Scientist: The target is an Fe2OG dioxygenase domain-containing protein from a Legionellales bacterium, possibly just one domain: MIIITKKSSEITQHISNEEPVIIVKNFIEEDICNHVRKSSHLFTKKNTPKIGNRNKETFWRIDVLPSKVETERIFRTLCIFPNDKLSIVKTTNPIFNKMAEFQDKYLEFGRHINSNIKRRPQILHYPIGGGFFDWHSHKRFPNNYGLILNLSKKDRDFQQGQTEVILENKKVIKLDDYTDIGDLILFRYDLAHRVAPCDPKEDLVFSDKGRWTAVLPLLS

The starting nanobody, numbered sequentially along its chain, is: EVQLVESGGGLVQPGGSLRLSCAASGFTLRKYIMSWVRQAPGKGLEWVSYIIPELGLTNYADSVKGRFTISRDNSKNTLYLQMNSLRAEDTASYYCARLSVGGPPRYVWGQGTLVTVSS

Backbone model:
């Protein structure tokens, strides 16, 4: 079942009911989302990407992995370290702070944070020309729900490339049929999900177009 | 019709050099992310290097930084990997890969070329 709400007062009941997908409309204003998206793209133009997860400071990478042992993917990942003195960090901290407050209030994520488990703020970009993340799922601990903040506008920034979820009854739900820029998507983290190829018939281009999201998982 | 054909592998002594080539046909190489991936005997795949078309950026796995250089010649539609200061642990089959076309298959692979670094 997909729950769509503009009121945070209803969220606790929907979490208690284990609703598979919850959409919070207008979580972040569109102008802020556009600013974050464009600033994130600018950061990737001004900085050399890294390979792997080994940085201790804000960086970006291209996640590209062929099939065999891990889920196939092509996207850019911007990993934000909140204490860094960079303009991109100043720009993104307010959205991640709001997401963290939401996680603590409704999902009790604060109880799971320790020296080993921390929030990892990330901006993800699925480029026009086939950016994607194939079908996968996660364990529900420490993340009982996944959170995705939409930073792109369907039909302006991309045409194809929706987040898709398979419900327990095997129905595939295309989440961007129900969401727009600035909406927050919650989904039970063990549901199979993907990002479908973003405008795959277009030439591959790493611009400020395509599908942009903010995510804030608890990771070891 | 889309094909990648690697060449230039062989037997080389430690400290030696090789240049791998990947001839692309059926598409314009400069429009895609192109990469080199290797597989050592009995091991999994390891990303070696990639080149991003629009951004003009190259990058490398830590294990090969400073020794390997990815490049391309757009007029010949060919990708290269220059491998210097080769070590025994560089022994692997090296594959050229084109990334990102919507739908399966999402990757185009060559058949690979074997590099053996041995005394």
């Amino acid at each position: 079942m997909i729950i769509i709400t503009k009121k945070s007062s209803e969220i606790t009941q929907h979490i208690s009911n284990e609703e598979p997908v919850i959409i919070v409309k207008n979580f972040i204003e569109e102008d802020i989302c556009n600013h974050v998206r464009k600033s994130s793209h600018l950061f990737t133009k001004k900085n050399t990407p890294k390979i792997g997860n080994r940085n201790k400071e804000t960086f970006w990478r291209i996640d590209v992995l062929p099939s065999k042992v891990e889920t196939e993917r092509i996207f850019r990942t911007l990993c934000i370290f909140p204490n860094d003195k960079l303009s991109i960090v100043k720009t993104t901290n307010p959205i991640f702070n709001k997401m963290a407050e939401f996680q603590d209030k409704y999902l009790e994520f604060g109880r799971h944070i320790n020296s080993n488990i921390k929030r990892r703020p990330q901006i993800l970009h699925y480029p026009i020309g086939g950016g994607f993340f194939d079908w996968h799922s996660h364990k529900r601990f420490p993340n009982n729900y996944g959170l995705i903040l939409n930073l792109s506008k369907k039909d302006r920034d991309f045409q194809q490339g929706q987040t898709e979820v398979i419900l327990e009854n095997k129905k595939v739900i295309k989440l961007d049929d129900y969401t727009d820029i600035g909406d927050l998507i919650l989904f039970r983290y063990d549901l199979a999900h993907r990002v479908a190829p973003c405008d795959p018939k277009e030439d591959l281009v790493f611009s400020d177009k395509g599908r942009w999201t903010a995510v804030l998982p608890l990771l070891s | 019709e889309v094909q990648l054909v690697e060449s230039g592998g062989g037997l080389v002594q430690p400290g030696g050099s090789l240049r791998l080539s990947c001839a692309a046909s059926g598409f314009t190489l400069r429009k895609y992310i192109m990469s080199w991936v290797r597989q050592a005997p009995g091991k999994g795949l390891e990303w070696v290097s990639y080149i991003i078309p629009e951004l003009g950026l190259t990058n490398y796995a830590d294990s090969v930084k400073g020794r390997f250089t990815i490049s391309r010649d757009n007029s010949k539609n060919t990708l290269y990997l220059q491998m210097n200061s080769l070590r025994a642990e560089d022994t692997a089959s090296y594959y050229c890969a084109r990334l990102s076309v919507g739908g399966p298959p999402r990757y185009v692979w060559g058949q690979g070329t074997l590099v053996t670094v041995s005394s």

How does it sit?

Colleague: Structures and outcomes here are computed predictions, with no affinity measured. CDR2 covers a hydrophobic patch including the target's Trp60, Ile62 and Phe206. CDR3 and the framework meet the target's Val64 to Ile74 stretch, while CDR1 reaches its Asp203 and Leu204.

Scientist: Round one mutates isoleucine 52 to tyrosine in CDR2. The isoleucine packs against target Ile62 and Phe206.

Colleague: It ranks worse, with no reliable pose. A large phenol ring probably fits this hydrophobic spot poorly.

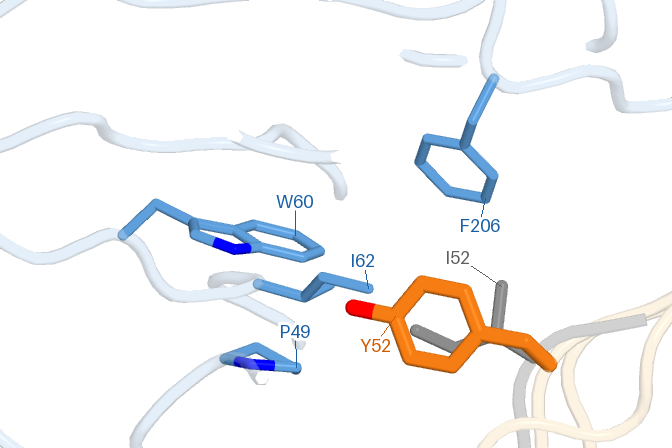
Isoleucine 52 to tyrosine, overlaid on the earlier pose near target Ile62 and Phe206, with the old side chain gray, the new orange and target residues blue. Throughout, dashed lines are the polar contacts of just the one model drawn; the text follows the consensus of the predictions, so the two can differ.

Scientist: What about lysine 31 to glutamate, tyrosine 32 to arginine, glutamate 54 to leucine and glycine 103 to alanine? Lys31 forms a salt bridge with target Asp203, and Glu54 meets target Val205 and the Phe206 backbone. The others contribute little contact.

Colleague: Predicted affinity decreases, and the placement is uncertain. Glu31 might repel the target's Asp203, though no mutation is isolated.

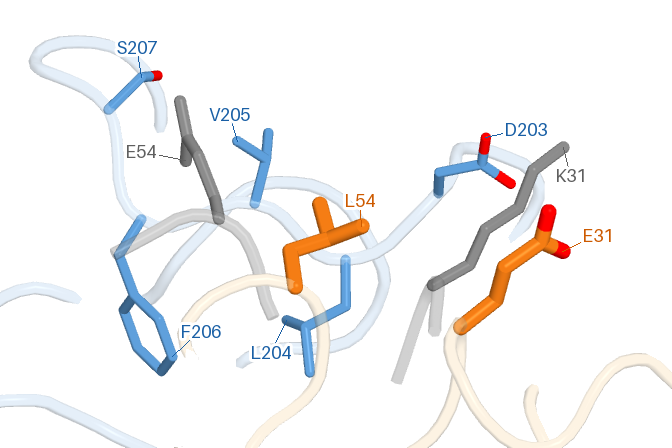
Glutamate 54 to leucine and lysine 31 to glutamate, near target Asp203, Val205 and Phe206.

Scientist: In CDR3, tyrosine 107 to threonine? The tyrosine lies against target Leu65, Pro66 and Glu72, hydrogen-bonding to the Leu65 and Arg73 backbones.

Colleague: This ranks better and becomes the running best. Thr107 hydrogen-bonds to target Glu72, suggesting that a small hydroxyl side chain suits this loop better than a bulky ring.

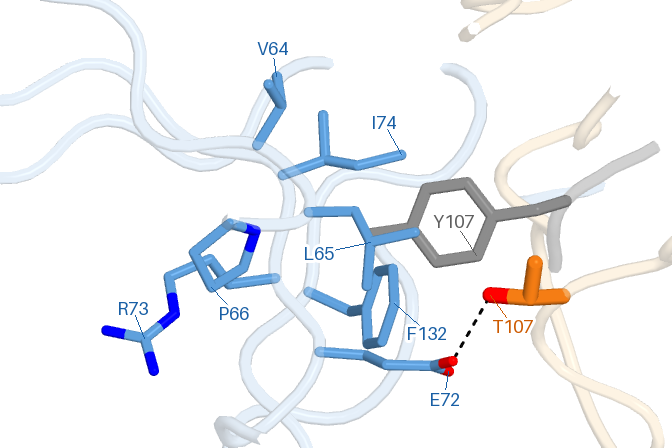
Tyrosine 107 to threonine, near target Leu65, Pro66 and Glu72.

Scientist: Now arginine 30 to leucine, tyrosine 50 to phenylalanine, serine 100 to asparagine and glycine 102 to valine. Tyr50 now rests on target Val64; the rest make glancing contact at most.

Colleague: The ranking is essentially unchanged, so the running best stays. Phe50 keeps the contact. Asn100 bonds to the target's Gly129 backbone, but binder Val101 loses target Gly130, perhaps offsetting that.

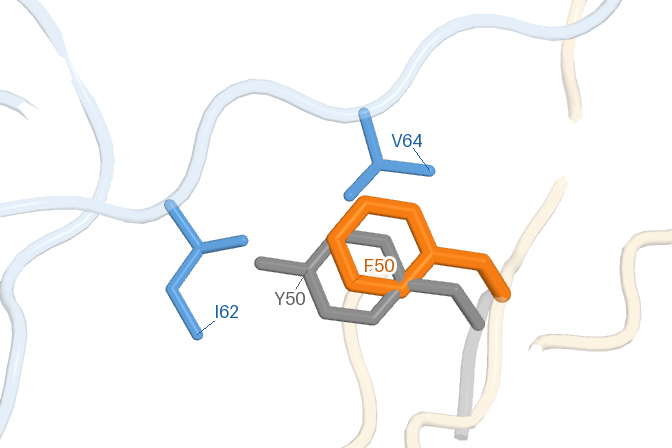
Tyrosine 50 to phenylalanine, near target Ile62 and Val64.

Scientist: And lysine 31 to arginine, tyrosine 50 to arginine, leucine 99 to glycine and valine 101 to alanine? Lys31 currently has no stable partner. On the target, Tyr50 touches Val64, Leu99 touches Val64 and Ile74, and Val101 touches Gly129 and Gly130.

Colleague: That is predicted to bind far more weakly, without a dependable pose. Removing leucine's side chain and placing a charge beside target Val64 could both spoil hydrophobic packing.

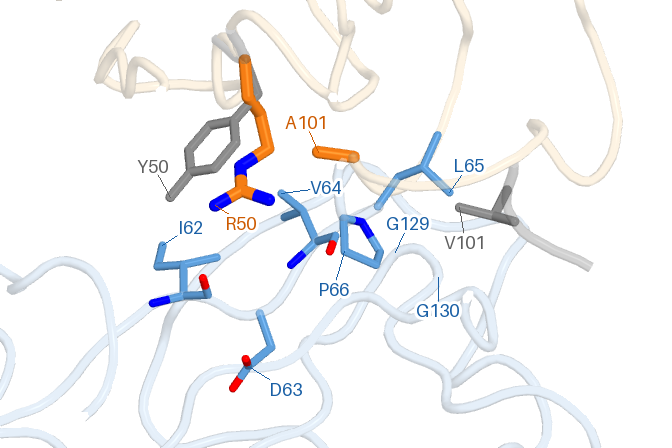
Tyrosine 50 to arginine and valine 101 to alanine, overlaid on the earlier pose near target Val64 and Gly130.

Scientist: Round six has isoleucine 33 to glutamate, glutamate 54 to tyrosine, leucine 57 to glycine and leucine 99 to proline. Ile33 and Leu99 share target Val64 and Ile74, with Ile33 also reaching Leu204. Glu54 meets target Val205 and Phe206, and Leu57 meets Pro49.

Colleague: It ranks far lower, and no clear pose emerges. Burying a carboxylate among hydrophobic residues is one plausible cost, and lost leucine packing another.

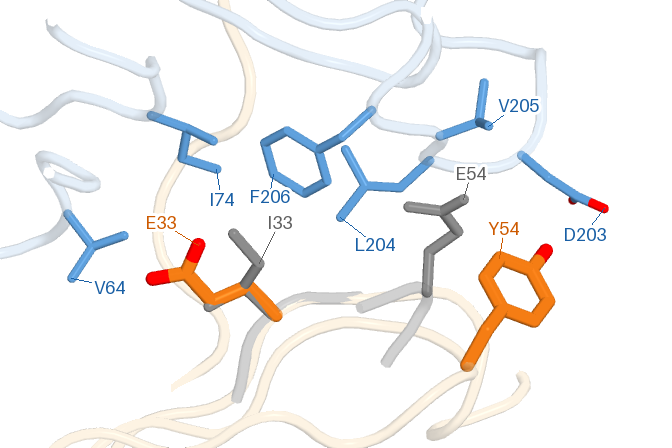
Glutamate 54 to tyrosine and isoleucine 33 to glutamate, overlaid on the earlier pose near target Val64, Leu204 and Phe206.

Scientist: How does threonine 107 to lysine fare? The threonine hydrogen-bonds to target Glu72.

Colleague: It is expected to reduce affinity. Despite the opposite charge nearby, Lys107 finds no lasting partner, so it may be too long and flexible. Binder Lys31 regains its salt bridge, which doesn't compensate.

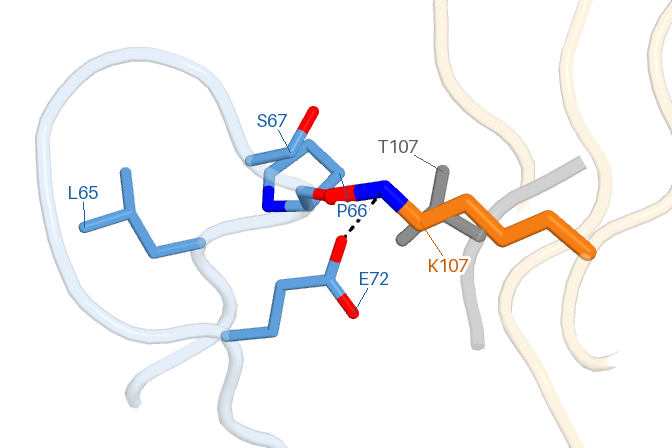
Threonine 107 to lysine, near target Ser67 and Glu72.

Scientist: Take arginine 30 to glutamine, proline 53 to serine, leucine 57 to arginine and serine 100 to glycine. Leu57 packs against target Pro49, Ser100 grazes target Ile74 and Phe132, and the others have no stable contacts.

Colleague: The set ranks worse. Arg57 still meets target Pro49, Gly100 only brushes the surface, and binder Lys31 and Glu54 gain interactions. The contacts don't explain the decline.

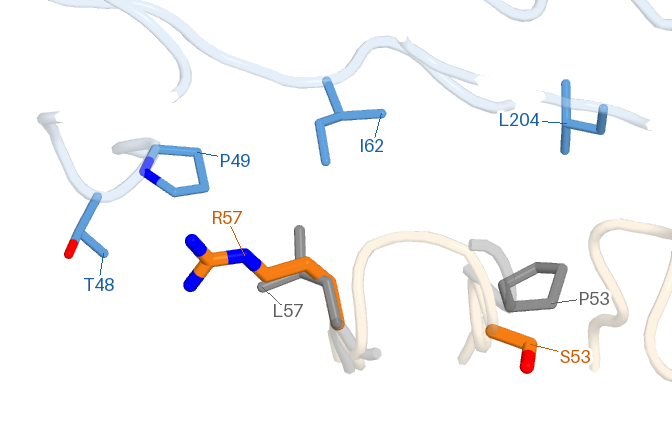
Leucine 57 to arginine and proline 53 to serine, near target Pro49 and Ile62.

Scientist: Then proline 53 to glutamine, glutamate 54 to valine, valine 101 to asparagine and glycine 103 to serine? Glu54 meets target Val205 and Phe206, and Val101 lies on target Gly129 and Gly130. Pro53 and Gly103 lack steady partners.

Colleague: Predicted affinity increases, giving a new running best. Val54 packs against target Leu204 and Phe206, Asn101 bonds to the target's Pro200 backbone, and binder Arg106 settles against target Glu72 and Phe132. Any of these could help; Gln53 and Ser103 make no steady contact.

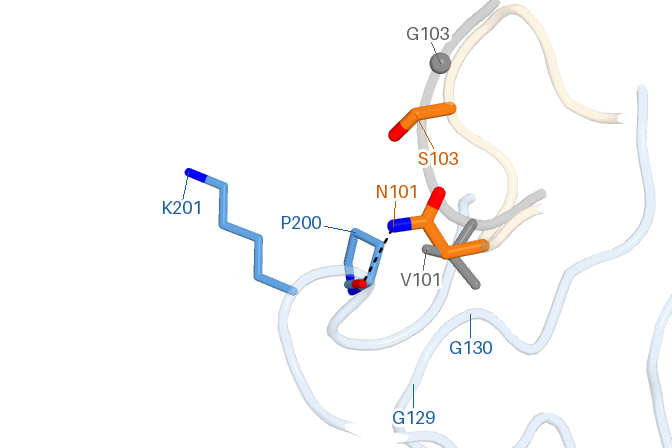
Valine 101 to asparagine and glycine 103 to serine, near target Gly130 and Pro200.

Scientist: Consider leucine 57 to methionine, leucine 99 to methionine, glycine 102 to tyrosine and threonine 107 to tyrosine. On the target, Leu57 touches Pro49, Leu99 touches Val64, Pro66 and Ile74, and Gly102 skims Gly130 and Pro197. Thr107 now bonds to both Ser67 and Glu72.

Colleague: This ranks far worse and can't be placed reliably. Restoring Tyr107 undoes an earlier gain, and Tyr102 may add crowding.

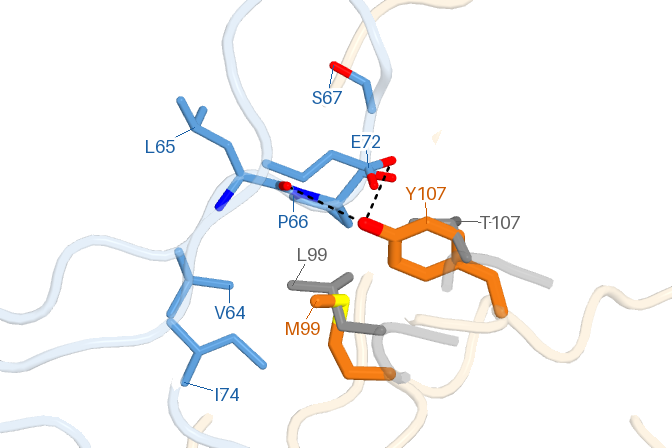
Threonine 107 to tyrosine and leucine 99 to methionine, near target Val64, Ser67 and Glu72.

Scientist: What of tyrosine 50 to phenylalanine, asparagine 59 to lysine, asparagine 101 to methionine and arginine 106 to leucine? Tyr50 grazes target Ile62, Asn59 meets target Ile51, and Asn101 bonds to target Pro200. Arg106 lies against target Glu72 and Phe132 and pairs with Asp134, though the like-charged Arg194 is close.

Colleague: Predicted affinity decreases sharply, and the pose is unresolved. Losing polar interactions at binder positions 101 and 106 without replacement may contribute.

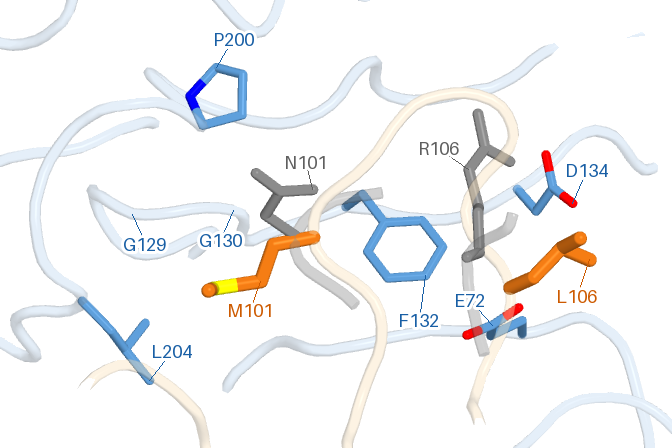
Asparagine 101 to methionine and arginine 106 to leucine, near target Phe132, Asp134 and Pro200.

Scientist: Round twelve combines isoleucine 52 to alanine, glycine 102 to phenylalanine, serine 103 to threonine and arginine 106 to serine. Ile52 rests on target Ile62, Arg106 has those same partners, and the other two make little or no contact.

Colleague: It ranks much lower, with no trustworthy pose. Alanine may underfill the hydrophobic spot, while serine can't match arginine's reach.

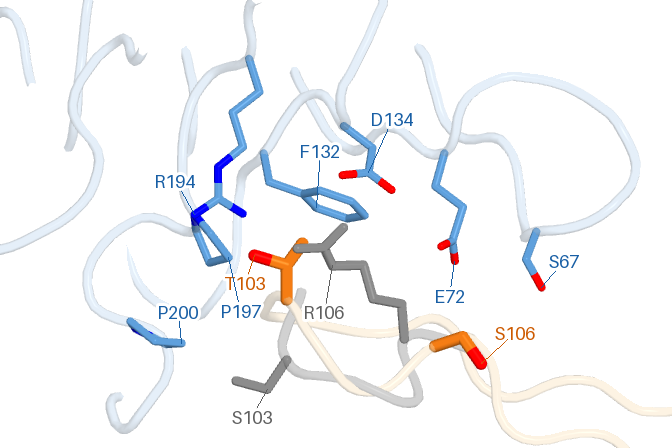
Arginine 106 to serine and serine 103 to threonine, overlaid on the earlier pose near target Glu72, Phe132 and Asp134.

Scientist: How about isoleucine 33 to phenylalanine, valine 54 to asparagine, leucine 99 to tyrosine and arginine 106 to isoleucine? Ile33 and Leu99 cover target Val64 and Ile74, Val54 covers target Leu204 and Phe206, and Arg106 reaches target Glu72, Phe132 and Asp134.

Colleague: Together they are expected to reduce affinity greatly. Both rings keep the hydrophobic contacts, but Asn54 only grazes target Leu204 and Ile106 disengages. Binder Thr107 and Trp109 lose their bonds to target Ser67, perhaps because the rings shift the nanobody.

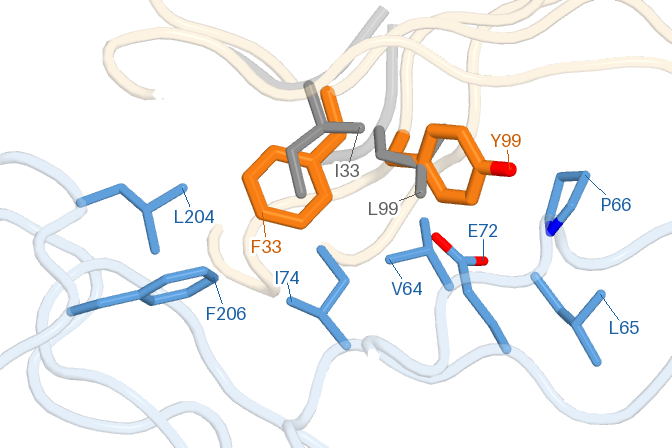
Leucine 99 to tyrosine and isoleucine 33 to phenylalanine, near target Val64, Ile74 and Leu204.

Scientist: Next come isoleucine 33 to valine, valine 54 to arginine, leucine 99 to tryptophan and asparagine 101 to leucine. The first three originals pack on those hydrophobic patches, while Asn101 bonds to the target's Pro200 backbone.

Colleague: The design ranks far worse, with its placement in doubt. Tryptophan may be too bulky, and arginine poorly suited beside target Leu204 and Phe206.

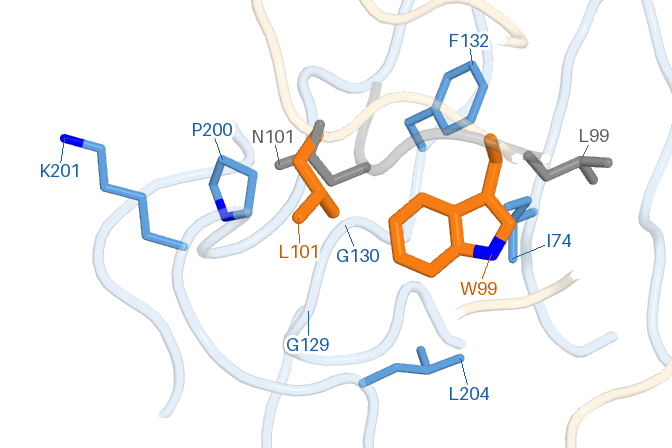
Leucine 99 to tryptophan and asparagine 101 to leucine, near target Ile74, Phe132 and Pro200.

Scientist: And threonine 107 to valine alone? The threonine bonds to target Ser67 and Glu72.

Colleague: It is predicted to bind more weakly. Val107 merely brushes target Pro66 and Glu72, and binder Leu99 and Arg106 lose some packing. Valine has nearly threonine's shape, so the hydroxyl probably matters.

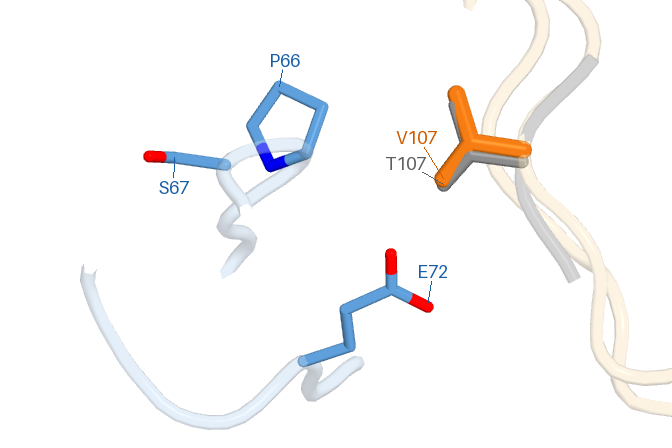
Threonine 107 to valine, near target Pro66, Ser67 and Glu72.

Scientist: What about valine 54 to glutamine, leucine 99 to isoleucine, serine 100 to glycine and asparagine 101 to proline? On the target, Val54 touches Leu204 and Phe206, Leu99 touches Val64, Pro66 and Ile74, Ser100 skims Ile74 and Phe132, and Asn101 bonds to Pro200.

Colleague: This ranks far higher and becomes the running best. Gln54 keeps valine's partners, and Ile99 adds target Leu65. Gly100's backbone bonds to target Glu72, while Pro101 packs against target Gly130, Phe132 and Pro197. Binder Arg106 gives up its packing and leaves target Arg194. Flexible glycine beside rigid proline may shape CDR3 to the surface, but the credit can't be divided.

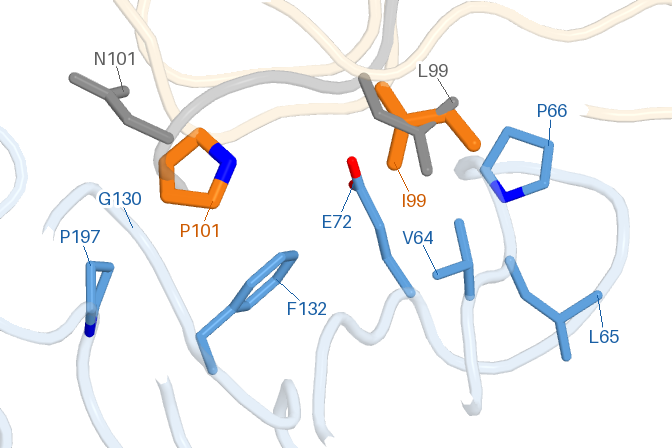
Leucine 99 to isoleucine and asparagine 101 to proline, near target Leu65, Phe132 and Pro197.

Scientist: Which design is best overall?

Colleague: That one, which ranks far better than the start and has a confidently predicted interface. It carries forward Gln53, Gln54, Ile99, Gly100, Pro101, Ser103 and Thr107: EVQLVESGGGLVQPGGSLRLSCAASGFTLRKYIMSWVRQAPGKGLEWVSYIIQQLGLTNYADSVKGRFTISRDNSKNTLYLQMNSLRAEDTASYYCARIGPGSPPRTVWGQGTLVTVSS

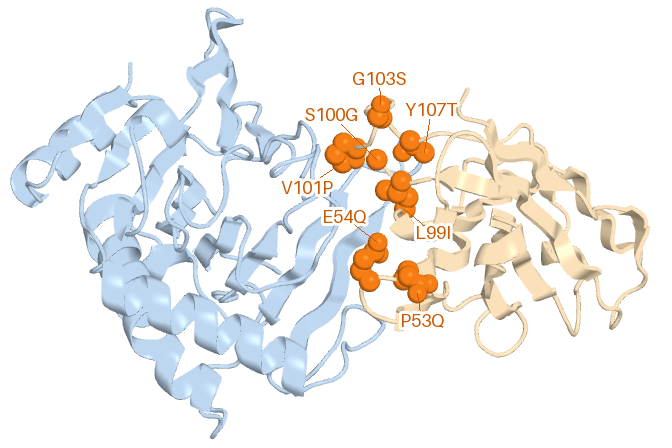
The final complex, with the target pale blue, the binder pale orange and side chains differing from the start as orange spheres.

Scientist: So what does this target want?

Colleague: The predictions favor medium-sized, branched hydrophobic residues at binder positions 33, 52 and 99, against target Ile62, Val64, Ile74, Leu204 and Phe206. Binder Tyr50, Leu55 and Leu57 extend that packing, and uncharged glutamine or valine fits at 54. In CDR3, they favor Gly100 with Pro101 beside target Phe132, and a small hydroxyl side chain at 107 for target Ser67 and Glu72. Framework Val37, Leu45 and Trp109 hold the same target loop.

Avoid tyrosine at 52, and tyrosine, lysine or valine at 107. On weaker evidence from grouped mutations, avoid charges at 33 and 50, aromatic rings at 99 and 102, and replacing Arg106, although the best design doesn't rely on its contacts.